Substitutions in a minibinder against dynein light chain

The binder covered a surface of dynein light chain, from leotiomyceta, made mostly of beta strands, along with neighboring loops and the start of a helix. That surface offered backbone groups for strand pairing and a mix of nonpolar, polar and charged side chains.

Target sequence: MADKSPETPLAREKLQGRVTTSHPKTPSLGNDAHTKINPRYTKAMPTSNKFATAQIKSADMTDDMQQESIEVAQEAMAKFTVEKDIAQHIKRTFDERKGPTWHCIVGRNFGSFVTHETKHFIYFYLGHCAILLFKTQ

Starting sequence of the 92-residue binder: EEFLRSLDEIRAREESDGSVVFVNANGETWSLSPEVLRFEDPSDYREFRSILRNASRIDAVAVYEDQDGDRILVIYYRDASGEPREFEARLR

Predicted starting complex, target first:
């Protein structure tokens, strides 16, 4: 895949624009790891990326920080095409603004089991990327 | 409230069938089957097992698919001296 933009798979996305992509609860794929981070609902958030809508799958985080997470992720996806660079940008931005230690993973078909500080966890989609962001002690 | 901040530790155990079960302070569990734990590089498998035996603390474990379609295992942990570390490995 040569395109870092959410638009690449994605004549369907361009047709939908900023509208939420309807998304059933997604179990963890093939990992036997579905017991901890199971997205339980989809929540559309307004975004500055006019072609992608954030779909929050699970959050323990204030609304303001959820919005900030989405905005920083959009900034990272505009600057970088490699998922690890996107994740690093988000993690470093949150470490700098909110204090360490944040962890961020960007990818697809997640199974995960995490500890996090209360009010410091979000799992959301932007386009085809799933973004896991959380803080530990 | 203090119970809202009790998500502080994941422990791991290896089962006889080769699966690994992670358990948190609340008793919730997450397991990886031997079929998932097929490492492309045998040295990564040895390091994975070393982490399970020697880490003072596991903060997170994830398996996901990257943009190239590769399956990746990540562990965020504290080594025996308490230093934060990250381990990443490709799975088959």
């Amino acid at each position: 895949m040569a395109d870092k933009s959410p638009e690449t798979p994605l004549a369907r996305e361009k047709l939908q624009g900023r509208v939420t992509t309807s998304h059933p609860k997604t179990p963890s794929l093939g990992n036997d790891a579905h017991t901890k981070i199971n997205p339980r609902y989809t929540k559309a958030m307004p975004t500055s990326n006019k072609f992608a809508t954030a779909q929050i799958k699970s959050a323990d985080m204030t609304d303001d920080m959820q919005q900030e997470s989405i905005e920083v992720a959009q900034e990272a996806m505009a600057k970088f095409t490699v998922e690890k660079d996107i994740a690093q940008h988000i993690k470093r931005t949150f470490d700098e603004r909110k204090g360490p230690t944040w962890h961020c993973i960007v990818g697809r078909n997640f199974g995960s089991f995490v500890t996090h500080e209360t009010k410091h966890f979000i799992y959301f989609y932007l386009g085809h990327c799933a973004i896991l962001l959380f803080k530990t002690q | 409230e203090e119970f809202l901040r009790s998500l502080d530790e994941i422990r791991a155990r290896e089962e006889s069938d080769g699966s690994v079960v992670f358990v948190n302070a609340n008793g919730e569990t997450w397991s990886l089957s031997p079929e998932v734990l097929r490492f492309e590089d045998p040295s990564d498998y040895r390091e994975f097992r070393s982490i399970l035996r020697n880490a003072s603390r596991i903060d997170a474990v994830a398996v996901y698919e990257d943009q190239d379609g590769d399956r990746i295992l990540v562990i965020y942990y504290r080594d025996a001296s308490g230093e934060p570390r990250e381990f990443e490995a490709r799975l088959r």

All structures and binding outcomes here were computed, and confirming them would take experiments.

At the start, the binder's fifth strand ran alongside the target's segment from Arg108 to Thr115, joined to it by backbone hydrogen bonds. Each design was made from, and compared with, the best sequence up to that point, called the parent sequence.

The first design had asparagine in place of Asp59, a fifth-strand residue that bonded through its backbone to target Thr115 and rested against Thr136. Its affinity was estimated to be close to that of the parent sequence, which was retained. Asn59 made the same contacts, suggesting that the negative charge contributed little.

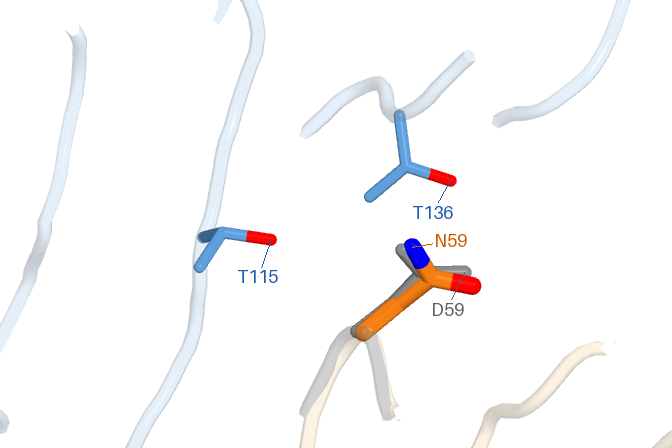
Asparagine (orange) in place of Asp59 (gray), with target Thr115 and Thr136 in blue and the old binder laid onto the new pose. Dashes in these pictures mark polar contacts in a single prediction; some don't hold up in repeat predictions, and the text doesn't count them.

Next came aspartate in place of Glu28, on the binder's fourth strand, where glutamate touched target Phe113 and formed a salt bridge with target Lys36. The modelled grip was tighter than before, and this design became the parent sequence. The shorter Asp28 stayed against Phe113 but lost Lys36, and the binder shifted on the target. These contacts did not explain the gain.

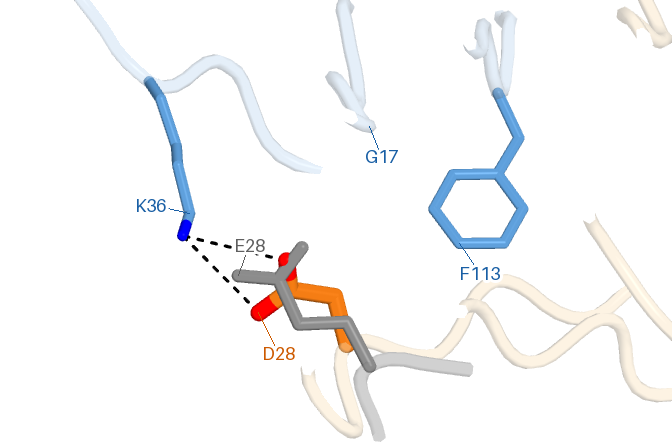
Aspartate in place of Glu28, with target Gly17, Lys36 and Phe113.

On the binder's sixth strand, glutamine was put in place of Tyr76, whose ring lay against target His103, Ile105 and Phe134. The prediction was that binding would be severely compromised, and the substitution was dropped. Gln76 still reached Ile105 and hydrogen-bonded to His103, but it lost Phe134 as the pose moved. A flexible polar side chain probably could not cover this largely nonpolar patch as the broad ring had.

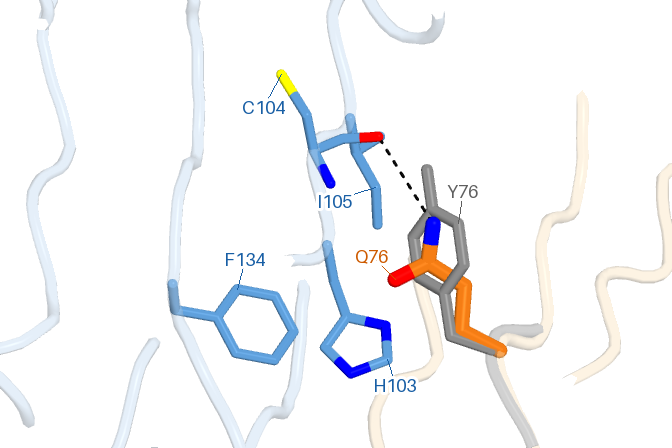
Glutamine in place of Tyr76, overlaid in the new pose with target His103, Ile105 and Phe134.

Another design had tryptophan in place of Arg57, a fifth-strand residue that only grazed target Gln137 in the parent sequence. For predicted binding, the substitution was neutral, and it was not kept. Trp57 found no lasting contact with the target, so the large ring apparently had nothing to bury itself against.

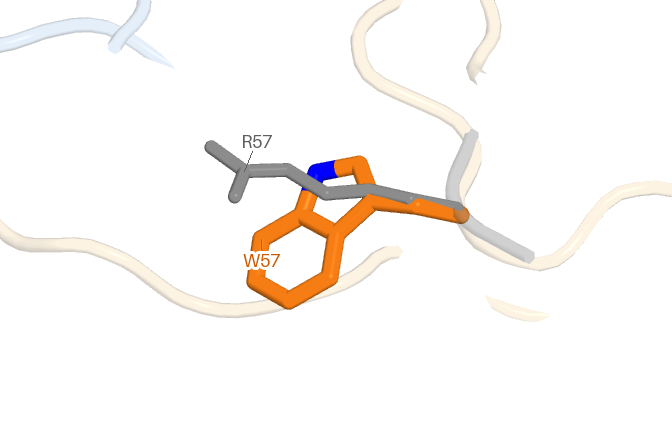
Tryptophan in place of Arg57, with the old binder laid onto the new pose and no target residue near enough to draw.

Further along that strand, isoleucine went in place of Tyr64, which lay over target Ile105, Gly107 and Phe110. By the model's reckoning this was a weaker binder than the parent sequence, and it was set aside. Ile64 kept Ile105 and Phe110 but not Gly107. The pose shifted, and binder Gln67 lost its hydrogen bonds to the backbone of target Thr81 and Glu83. A side chain that branches near the backbone may have fitted less well than a flat ring, unsettling the adjacent binder loop.

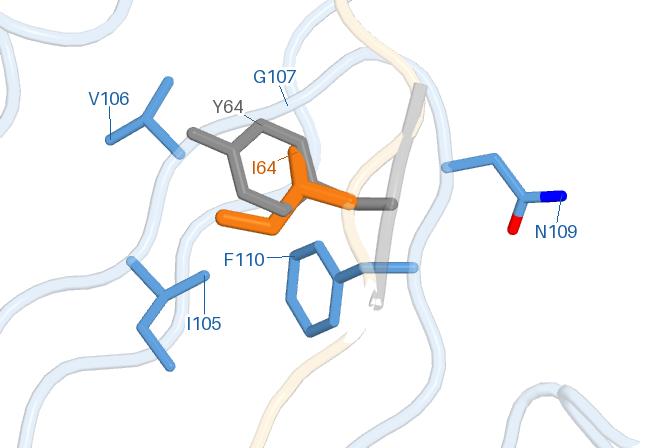
Isoleucine in place of Tyr64, overlaid in the new pose with target Ile105, Gly107 and Phe110.

Serine was then tried in place of Asp59, which paired with the backbone of target Thr115 and touched Thr136. Predicted affinity stayed about the same, and the parent sequence stood. Ser59 preserved the pairing but no longer reached Thr136, which suggested that the backbone mattered more here than the side chain.

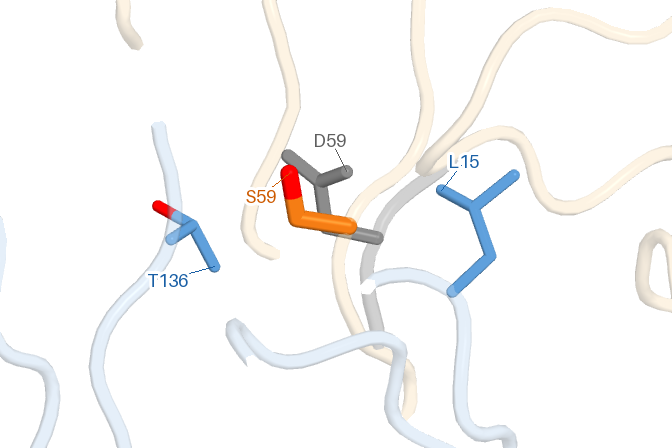
Serine in place of Asp59, with target Leu15 and Thr136.

One design combined arginine in place of Glu65 with lysine in place of Gln67. Glu65, on the binder's fifth strand, had backbone pairing and a salt bridge with target Arg108, plus a hydrogen bond to Asn109. Gln67, in the following loop, bonded to the backbone of target Thr81 and Glu83 and leaned on Val82 and Glu83. Affinity was estimated to be lower than that of the parent sequence, and neither substitution was kept. Arg65 held the backbone pairing but lost the salt bridge and the bond to Asn109, while Lys67 contacted only Glu83. Losing the glutamine's bonds to the target backbone may have been costly, though this design could not separate the two effects.

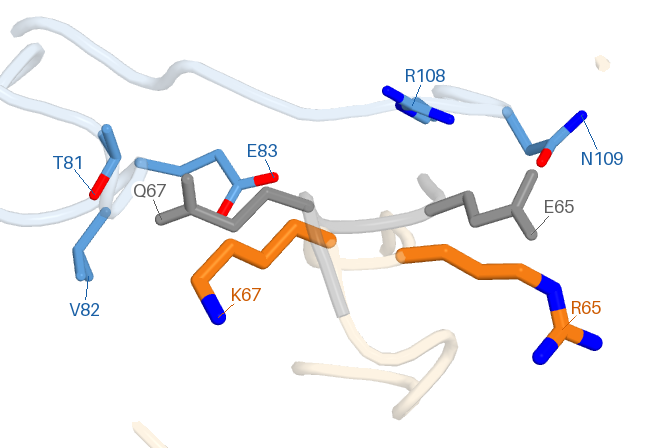
Arginine in place of Glu65 and lysine in place of Gln67, with target Thr81, Val82, Glu83, Arg108 and Asn109.

On the binder's first strand, phenylalanine went in place of Glu2, which had no stable contact with the target. The computed grip was tighter than before, and Phe2 joined Asp28 in the parent sequence. In a shifted pose, Phe2 touched target Val19 and paired with the backbone of target Phe110 and Ser112. Binder Glu1 also gained hydrogen bonds to the target backbone. Phenylalanine favors strand structure more than glutamate does, and it plausibly helped this end of the binder settle along the target.

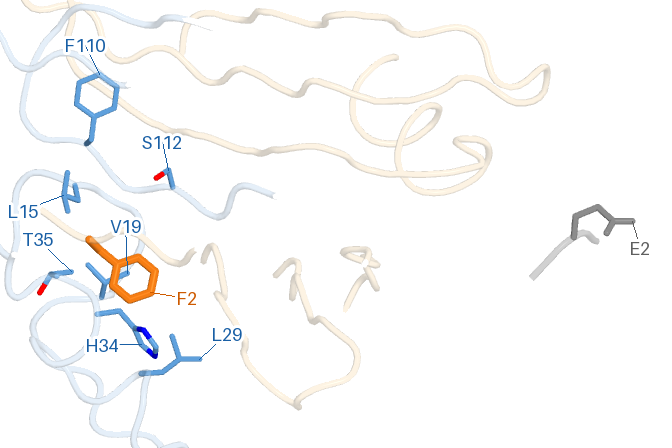
Phenylalanine in place of Glu2, overlaid in the new pose with target Val19, Phe110 and Ser112.

The next design carried glutamine in place of Val36 and histidine in place of Arg71. Val36, in a binder loop, brushed target Gly17, while Arg71, on the sixth strand, bonded to the backbone of target Lys14 and lay against Leu15. Binding would probably be compromised, according to the calculation, so the pair was dropped. Neither new residue held a steady contact with the target. Histidine may have lacked the reach of arginine, but either substitution could have been responsible.

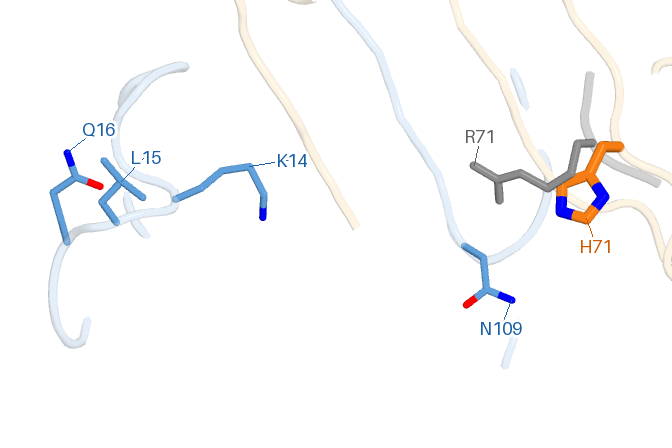
Histidine in place of Arg71, with target Lys14, Leu15, Gln16 and Asn109.

Glutamate in place of Asp28 was then paired with isoleucine in place of Ala62. Asp28 made only glancing contact with target Leu29 and Phe113, and Ala62, midway along the binder's fifth strand, touched target Ser112. As far as predicted binding went, the pair was beneficial, and both entered the parent sequence. Ile62 reached target Ile105, Phe110, Ser112, Val114, Leu132 and Phe134, and binder Val74 came against Ile105 too. The restored Glu28 merely skimmed Phe113. Filling a hydrophobic hollow with isoleucine seemed the likelier cause, especially as aspartate had earlier been preferred at position 28, but Ile62 was not tested alone.

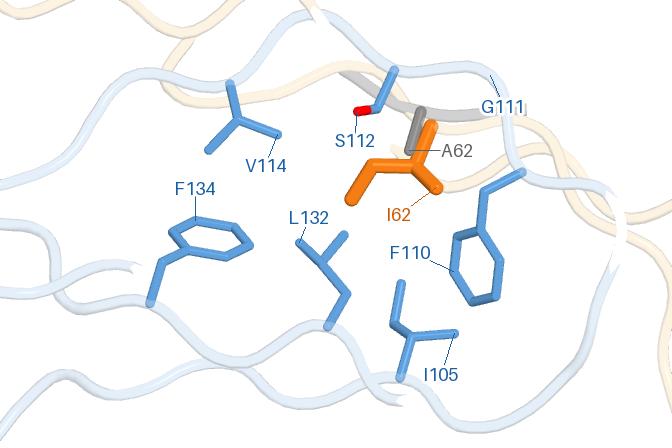
Isoleucine in place of Ala62, with target Ile105, Phe110, Ser112, Val114, Leu132 and Phe134.

Isoleucine in place of Asp59 came together with arginine in place of Glu65. The aspartate had contacted target Thr115 and Thr136, and the glutamate target Arg108 and Asn109. The model rated this about as good a binder as the parent sequence, which remained unchanged. Ile59 kept the aspartate's contacts, and Arg65 still paired with and lay against Arg108, without the salt bridge or the bond to Asn109. Backbone pairing appeared sufficient at both sites. This also pointed toward Lys67 as the cause of the earlier decline, without proving it.

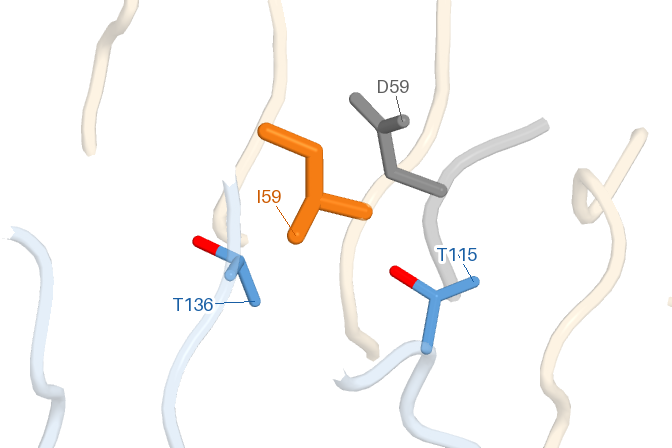
Isoleucine in place of Asp59, with target Thr115 and Thr136.

Histidine was tried in place of Tyr64, which still covered target Ile105, Gly107 and Phe110. Predicted affinity held roughly level, and tyrosine was retained. His64 touched Ile105 and Phe110, and the pose did not move. Both histidine and isoleucine had lost Gly107, so that contact could not explain their different outcomes. A flat aromatic ring seemed to be the useful feature.

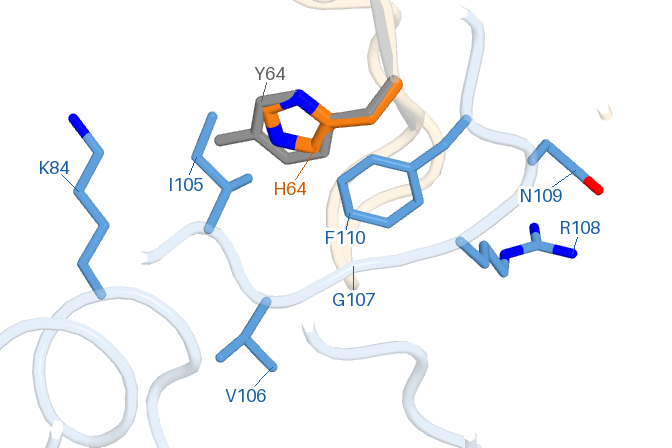
Histidine in place of Tyr64, with target Ile105, Gly107 and Phe110.

Tyrosine then went in place of Phe2, whose steady contacts by this stage were backbone bonds to target Phe110 and Ser112. Estimated affinity was close to that of the parent sequence, so phenylalanine stayed. Tyr2 made the same bonds, and its extra hydroxyl apparently added nothing.

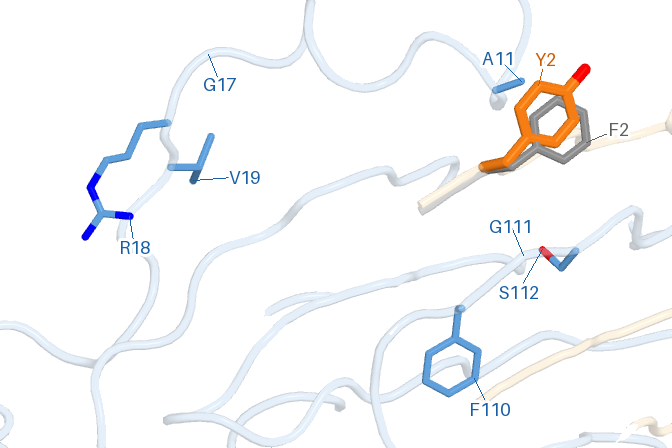
Tyrosine in place of Phe2, with target Val19, Phe110 and Ser112.

Another design placed methionine in place of Glu65, the binder's salt-bridge partner for target Arg108 and hydrogen-bond partner for Asn109. The modelled grip was neither appreciably tighter nor looser, and the substitution was not carried forward. Met65 gave up both polar side-chain interactions but kept the backbone pairing and packing with Arg108. As with arginine, a long side chain seemed to serve regardless of charge.

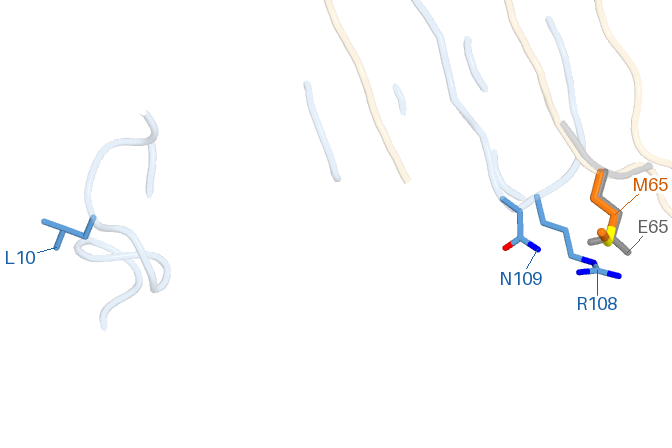
Methionine in place of Glu65, with target Leu10, Arg108 and Asn109.

Proline was put in place of Ala60, a fifth-strand residue that sat against target Val114 and Phe134. The calculation indicated that binding would be badly compromised, and alanine was kept. Pro60 touched the same residues, but the pose shifted, binder Asp59 lost its backbone bonds to target Thr115, and binder Ile62 lost target Val114. Proline restricts backbone geometry and has no amide hydrogen, so it probably distorted the strand on which its neighbors depended.

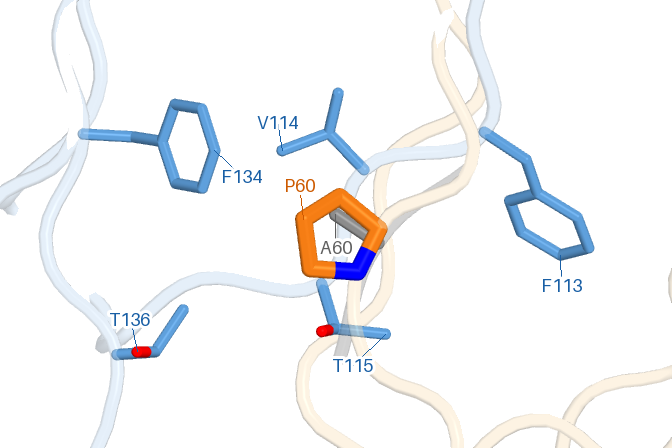
Proline in place of Ala60, with target Val114, Thr115 and Phe134.

In the loop after the binder's first strand, tyrosine went in place of Leu7, which rested on target His116 and Thr118. In terms of computed binding this was neutral, and the parent sequence stood. Tyr7 kept both contacts and hydrogen-bonded to target Asp60, while binder Arg5 gained a salt bridge to Asp60 and a hydrogen bond to His116. The new polar contacts may only have repaid the cost of displacing water.

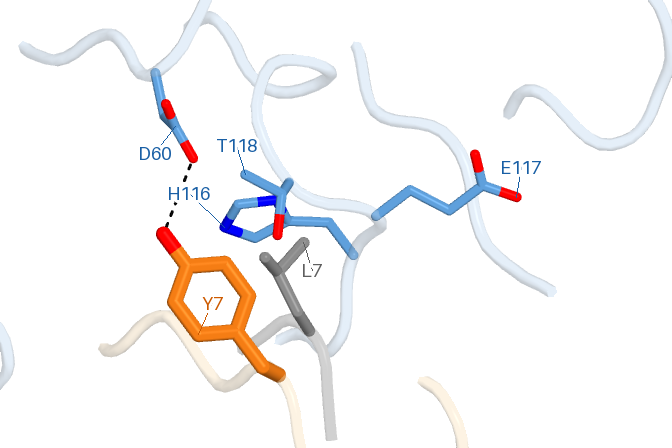
Tyrosine in place of Leu7, with target Asp60, His116 and Thr118.

Phenylalanine in place of Trp30 was combined with isoleucine in place of Val61. Trp30, on the binder's fourth strand, covered target Gly111, Ser112 and Phe113, while Val61, on the fifth, touched Phe113 and paired with its backbone. By the model's estimate the design bound about as well as the parent sequence, and it was not adopted. Phe30 covered the same residues, and Ile61 kept the backbone bond but lost the side-chain contact. A smaller ring seemed adequate at position 30, at least in this combination.

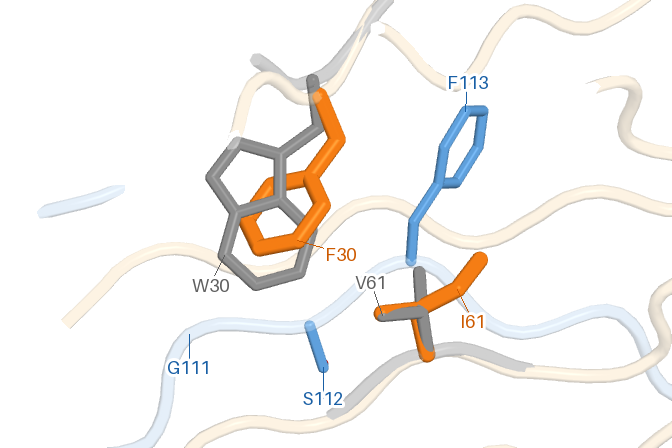
Phenylalanine in place of Trp30 and isoleucine in place of Val61, overlaid in the new pose with target Gly111, Ser112 and Phe113.

The best design overall had phenylalanine in place of Glu2 and isoleucine in place of Ala62, with position 28 back at its original glutamate. It ranked far above the starting sequence in predicted binding, and its interface was modelled with confidence.

Final sequence: EFFLRSLDEIRAREESDGSVVFVNANGETWSLSPEVLRFEDPSDYREFRSILRNASRIDAVIVYEDQDGDRILVIYYRDASGEPREFEARLR

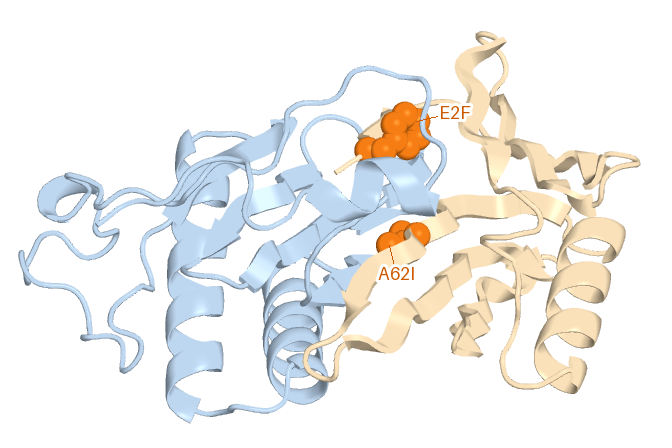
The final complex, with the target pale blue, the binder pale orange and the side chains that differ from the start as orange spheres.

The predictions favored a binder that paired two strands with the target's backbone between Arg108 and His116, using binder positions 2, 4 and 6 on one strand and 59, 61, 63 and 65 on the other. On that framework they favored phenylalanine or tyrosine at position 2, a flat ring at 64 and tyrosine at 76. They also appeared to favor a larger hydrophobic residue such as isoleucine at 62, facing target Ile105, Phe110, Val114, Leu132 and Phe134. The best design kept alanine at 60, glutamine at 67 beside the target's helix, and a cluster of binder Leu4, Ile10, Phe22 and Trp30 around target Phe113.

Binder positions 59 and 65 tolerated varied side chains while their backbone bonds held, and large rings at 7 or 57 brought no predicted gain. The predictions argued most strongly against proline at 60 and glutamine at 76. They also disfavored isoleucine at 64 and, with the caveat that they were changed only in pairs, giving up the contacts of Gln67 or of Val36 and Arg71.